# Reading a nanobody interface with ribosomal protein uS7

The target is small ribosomal subunit protein uS7 from Thermotoga neapolitana: MRRRRAERRQIPPDPVYGDVLVAKLINKVMWDGKKTIAQKIVYGAFDIIKEKMKKDPLEVFRQAVENVKPVLEVRPRRVGGATYQVPIEVQEPRRTSLAIRWIVEAARAKKGRPMKEKLAEEIMAAYNNTGTAIKKKEDTHRMAEANRAFAHYRW

The starting nanobody, numbered sequentially along its chain: QVQLVESGGGLVQAGDSLRVSCAGSGFTFRLYAMGWFRQAPGKEREFVASISIIGRINYADSVRGRFTISRDNAESMMYLQMNSLKPEDTAVYYCAAERGLLFGRVKEEDVDYWGQGTQVTVSS

Every effect described here comes from comparing predicted interfaces, so structures and outcomes alike are computed rather than measured.

## CDR3 and CDR1

What does E98Q do in the binder's CDR3? Predicted affinity falls relative to the starting design, our first reference. E98 forms a salt bridge with target R148, and the mutant cannot be placed reliably. Glutamine has a similar size, which suggests that the charge matters.

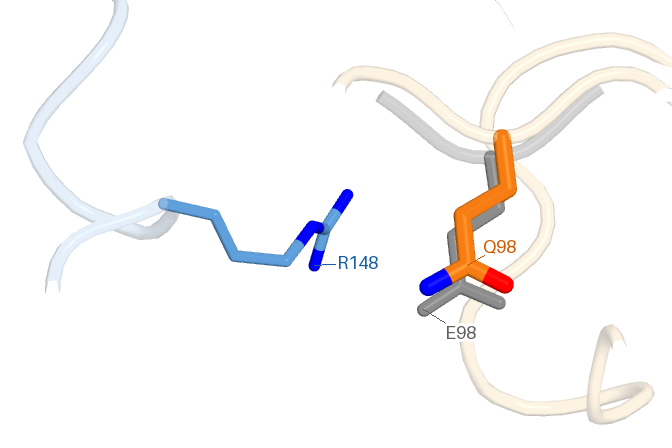
E98Q beside target R148, with the old side chain in gray, the new one in orange and target residues in blue. In every panel, a dashed line is a polar contact in that particular model; the description keeps to bonds found in a majority of the models.

How does L31F fare in CDR1? It brings a large predicted loss. The binder's leucine rests against E89 on a target strand, whereas the mutant has no dependable binding geometry. A rigid ring may fit this spot poorly.

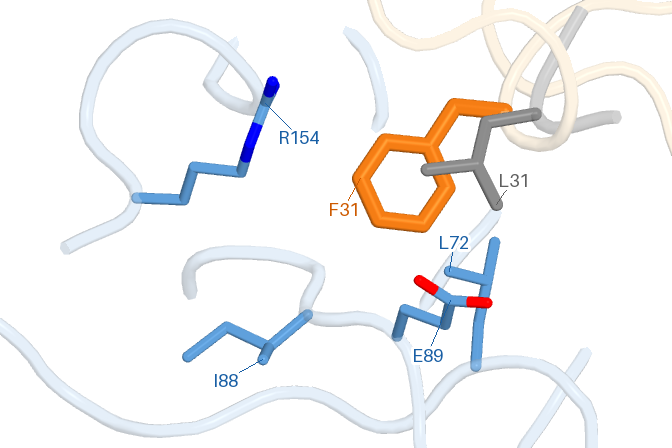
L31F with target L72, I88, E89 and R154.

What about F103E, back in CDR3? The modelled interface deteriorates sharply. F103 lies against H141, R142 and E145 on a target helix, and its backbone hydrogen-bonds to E145. The mutant's placement is uncertain, but glutamate plausibly gives up the ring's packing while bringing negative charge near E145.

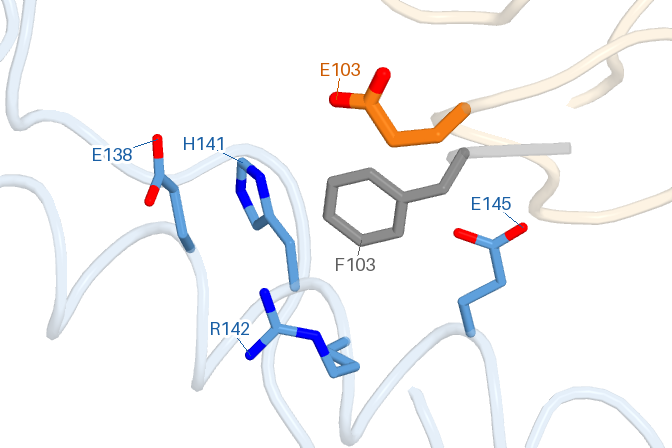
F103E with target E138, H141, R142 and E145.

Where does L31W take the binder? It is computed to be strongly unfavorable. Leucine's contact with target E89 gives way to a complex with no well-defined arrangement. Both aromatic swaps fare badly, suggesting limited room here.

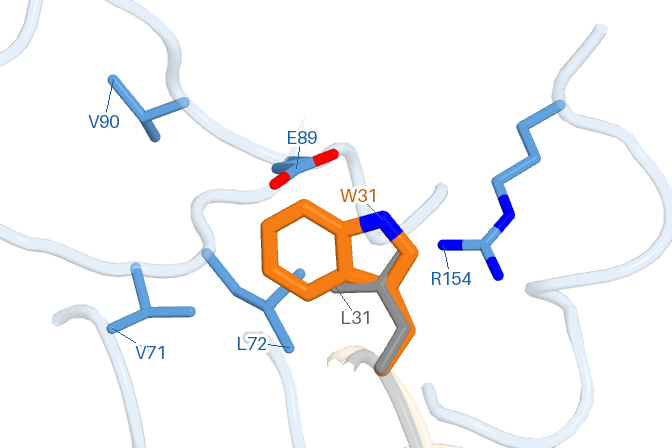
L31W laid onto the reference pose, with target V71, L72, E89, V90 and R154.

## The middle of CDR3

What difference does a hydroxyl make, in F103Y? Predicted affinity rises, and this mutant becomes the reference. The binder's ring still meets target H141 and R142, and the backbone hydrogen bond to E145 remains. Tyrosine adds a hydrogen bond to H141, the likely source of the gain.

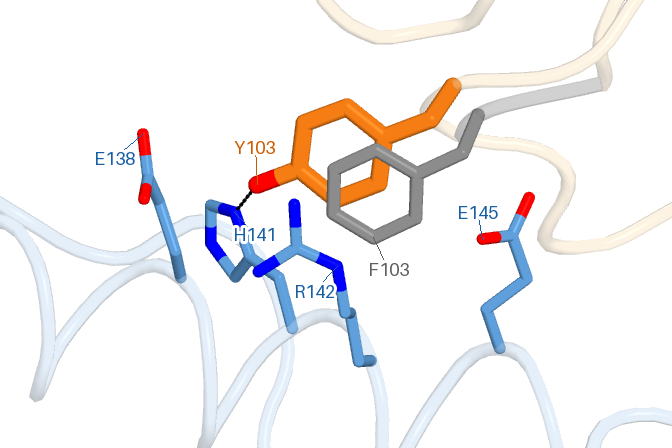
F103Y with target E138, H141, R142 and E145.

What if neighboring binder residues change together, as L102Y/Y103K? The pair is predicted to destabilize the complex severely. In the reference, L102 nestles against target L72, H141 and E145, while Y103 engages H141 and R142. The mutant yields no trustworthy arrangement, and this comparison cannot divide the blame between the swaps.

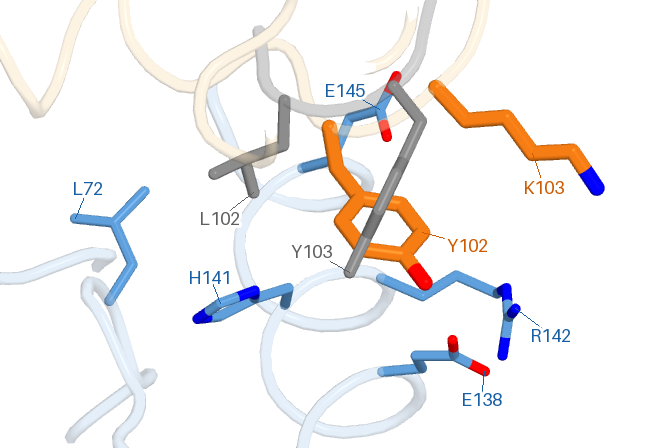
L102Y/Y103K with target L72, E138, H141, R142 and E145.

What happens when G100F puts a ring where the binder has no side chain? The modelled interface improves, and the swap joins F103Y in the reference. Glycine only grazes target L72, E145 and R148, whereas phenylalanine settles against L72, P87, R148 and A151. It appears to cover a largely nonpolar patch that glycine leaves open.

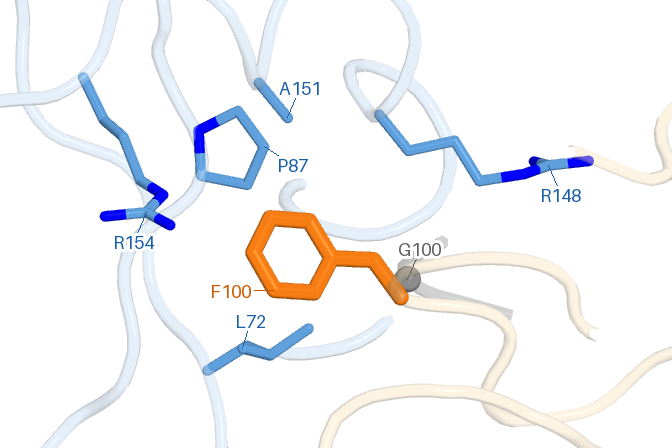
G100F with target L72, P87, R148, A151 and R154.

And L101D, one step along the loop? Predicted affinity falls steeply. The binder's leucine only brushes target E145 and R148, so lost contacts hardly explain the result, and the mutant's position is unresolved. Aspartate might be repelled by E145, or be costly to withdraw from water.

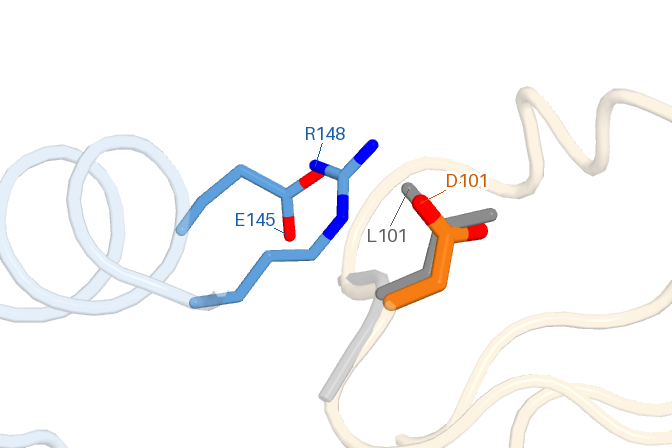
L101D with target E145 and R148.

## CDR1 and the target strand

How does the binder respond to R30W? The predicted loss is large. Arginine forms a salt bridge with target E89, while tryptophan leans on V71 and E89. That packing seems a poor substitute for pairing opposite charges.

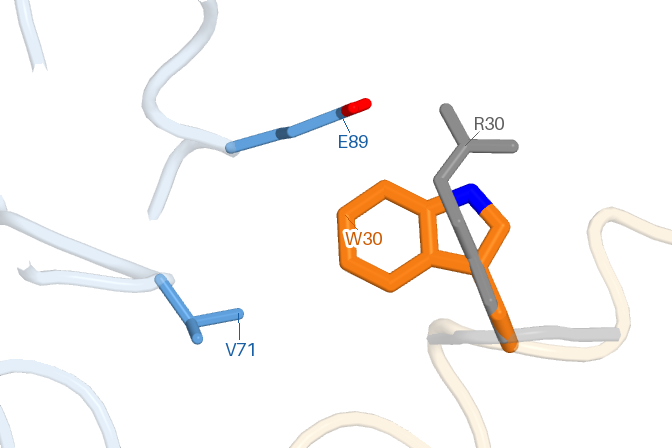
R30W with target V71 and E89.

## CDR3 along the target helix

What follows when L102K places a positive charge near target E145? The swap is computed to be highly unfavorable. The binder's leucine fits against target L72, H141 and E145, with a backbone hydrogen bond to E145, but the lysine mutant finds no convincing placement. Nonpolar packing probably matters more here than a possible charge pair.

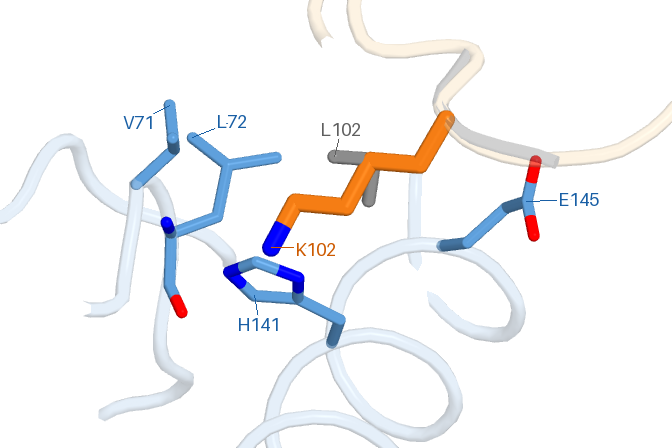
L102K laid onto the reference pose, with target V71, L72, H141 and E145.

What of Y103T, which gives the binder a hydroxyl without the ring? Predicted affinity falls. Threonine keeps the backbone hydrogen bond to target E145 and makes another hydrogen bond to that residue. However, tyrosine's bond to H141 and its packing along the helix disappear, and these appear to be worth more.

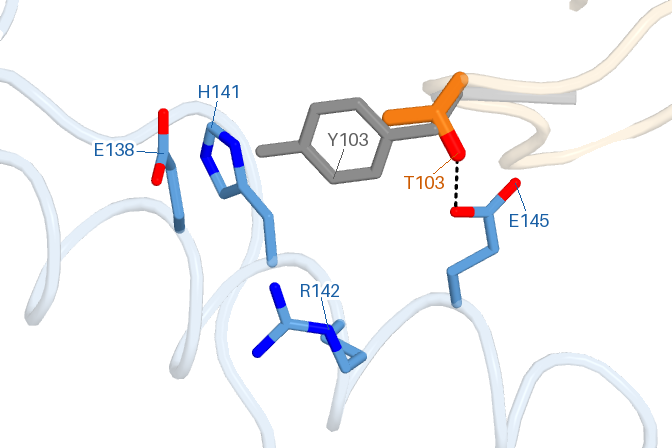
Y103T with target E138, H141, R142 and E145.

How does Y103F/K107Q compare with the reference? The modelled interface deteriorates. Phenylalanine keeps the helix packing but lacks the hydrogen bond to target H141, and binder L102 loses its backbone bond to target E145. Binder position 107 has no lasting target contact before or after. The missing hydroxyl is a reasonable suspect given F103Y, though K107Q may contribute.

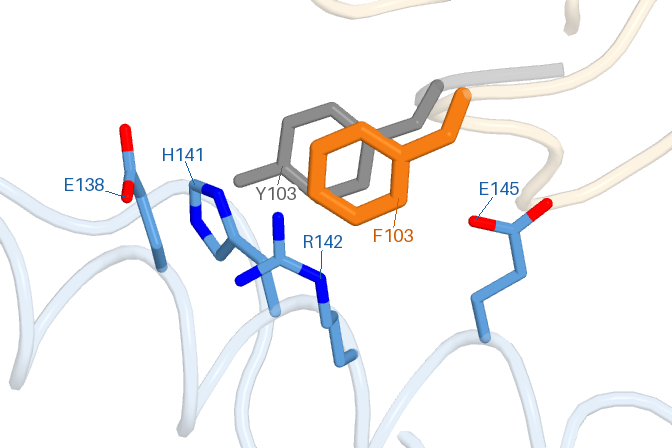
Y103F with target E138, H141, R142 and E145.

## Across CDR3 and into CDR2

Does R99H shift the balance? Predicted affinity is essentially unchanged, so the reference keeps arginine. Binder R99 touches target A151 but sits near the similarly charged R154, while histidine only skims R148, A151 and R154. Reduced repulsion may offset reduced packing.

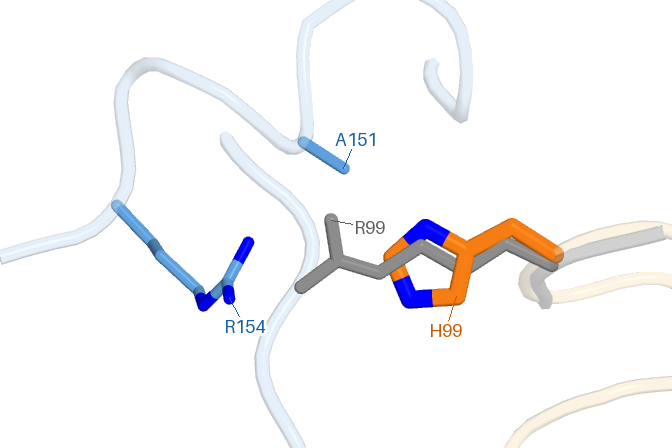
R99H with target A151 and R154.

What comes of N58Y/G104I, spanning CDR2 and CDR3? It gives a predicted gain, and both swaps enter the reference. Binder position 58 makes no persistent target contact as either residue. At 104, glycine's faint touch on target E145 becomes isoleucine packing and a backbone hydrogen bond. Elsewhere, binder F100 reaches target R154 and binder L101 settles against target R148, while binder D110 loses its salt bridge to R148. The contacts point toward G104I, but neither swap is tested alone.

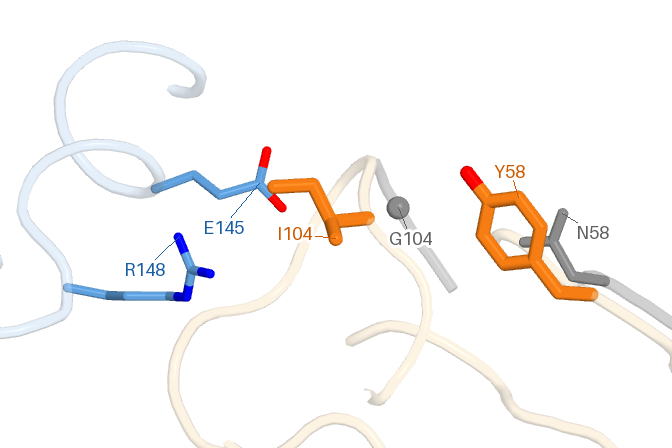
N58Y/G104I with target E145 and R148.

What does Y103K do on its own? It is predicted to destabilize the complex greatly. Lysine retains only the backbone hydrogen bond to target E145, giving up the helix packing and the bond to H141. Binder F100 also loses touch with target R154. As with glutamate and threonine, the absent ring is a likely cause.

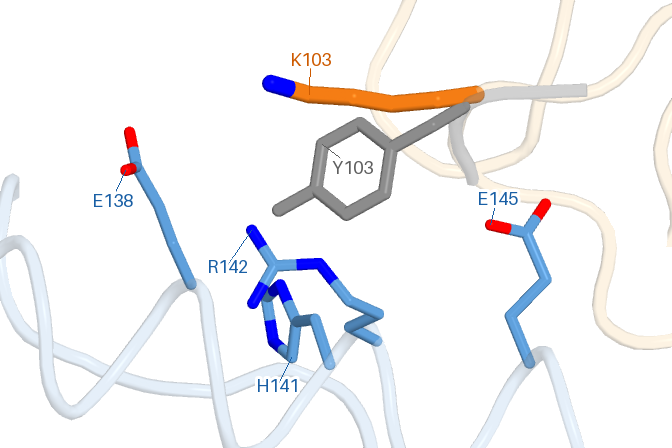
Y103K with target E138, H141, R142 and E145.

How does the binder fare with R99L? Predicted affinity rises, and the mutant becomes the reference. Arginine's packing against target A151 gives way to glancing contacts with R148, A151 and R154, and binder F100 no longer rests on target R148. These contacts do not explain the gain. Shedding positive charge near target arginines may help, but histidine's neutral result suggests that leucine's shape or nonpolar character matters too.

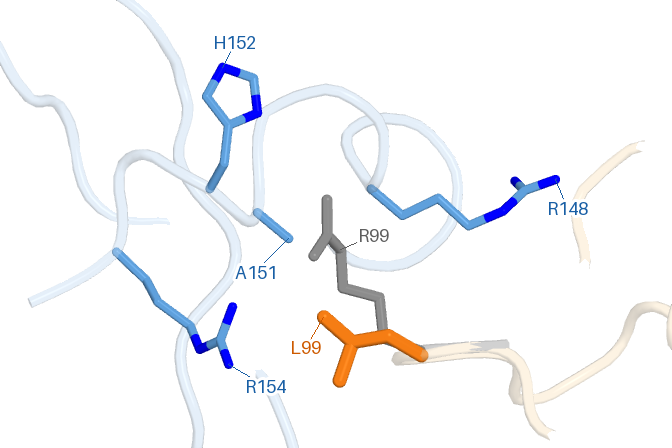
R99L with target R148, A151, H152 and R154.

## The interface as a whole

The best design carries N58Y/R99L/G100F/F103Y/G104I, with a confidently modelled interface and a large predicted gain over the start: QVQLVESGGGLVQAGDSLRVSCAGSGFTFRLYAMGWFRQAPGKEREFVASISIIGRIYYADSVRGRFTISRDNAESMMYLQMNSLKPEDTAVYYCAAELFLLYIRVKEEDVDYWGQGTQVTVSS

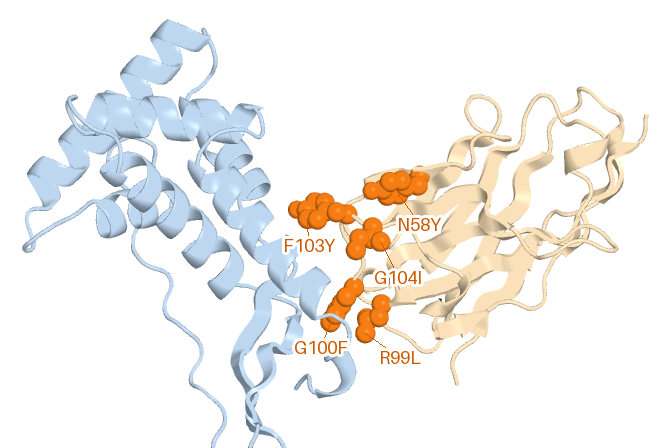
The whole final complex, with the target in pale blue, the binder in pale orange and side chains that differ from the start as orange spheres.

So what does uS7 want from a binder? The predictions favor a largely nonpolar CDR3 stretch supported by salt bridges, from binder R30 to target E89 and from binder E98 to target R148. Within that stretch, they favor phenylalanine at 100 against target L72, P87 and A151, leucines at 101 and 102, and tyrosine at 103 to lie along the helix and hydrogen-bond to target H141. Leucine is preferred at 99, as is isoleucine at 104 when accompanied by Y58. Binder I53 and I54, never varied, add packing against target L72 and V71.

In the binder, the predictions argue against removing the charge at 30 or 98, replacing L31 with a bulky aromatic, introducing charge at 101 through 103, and giving up the ring at 103.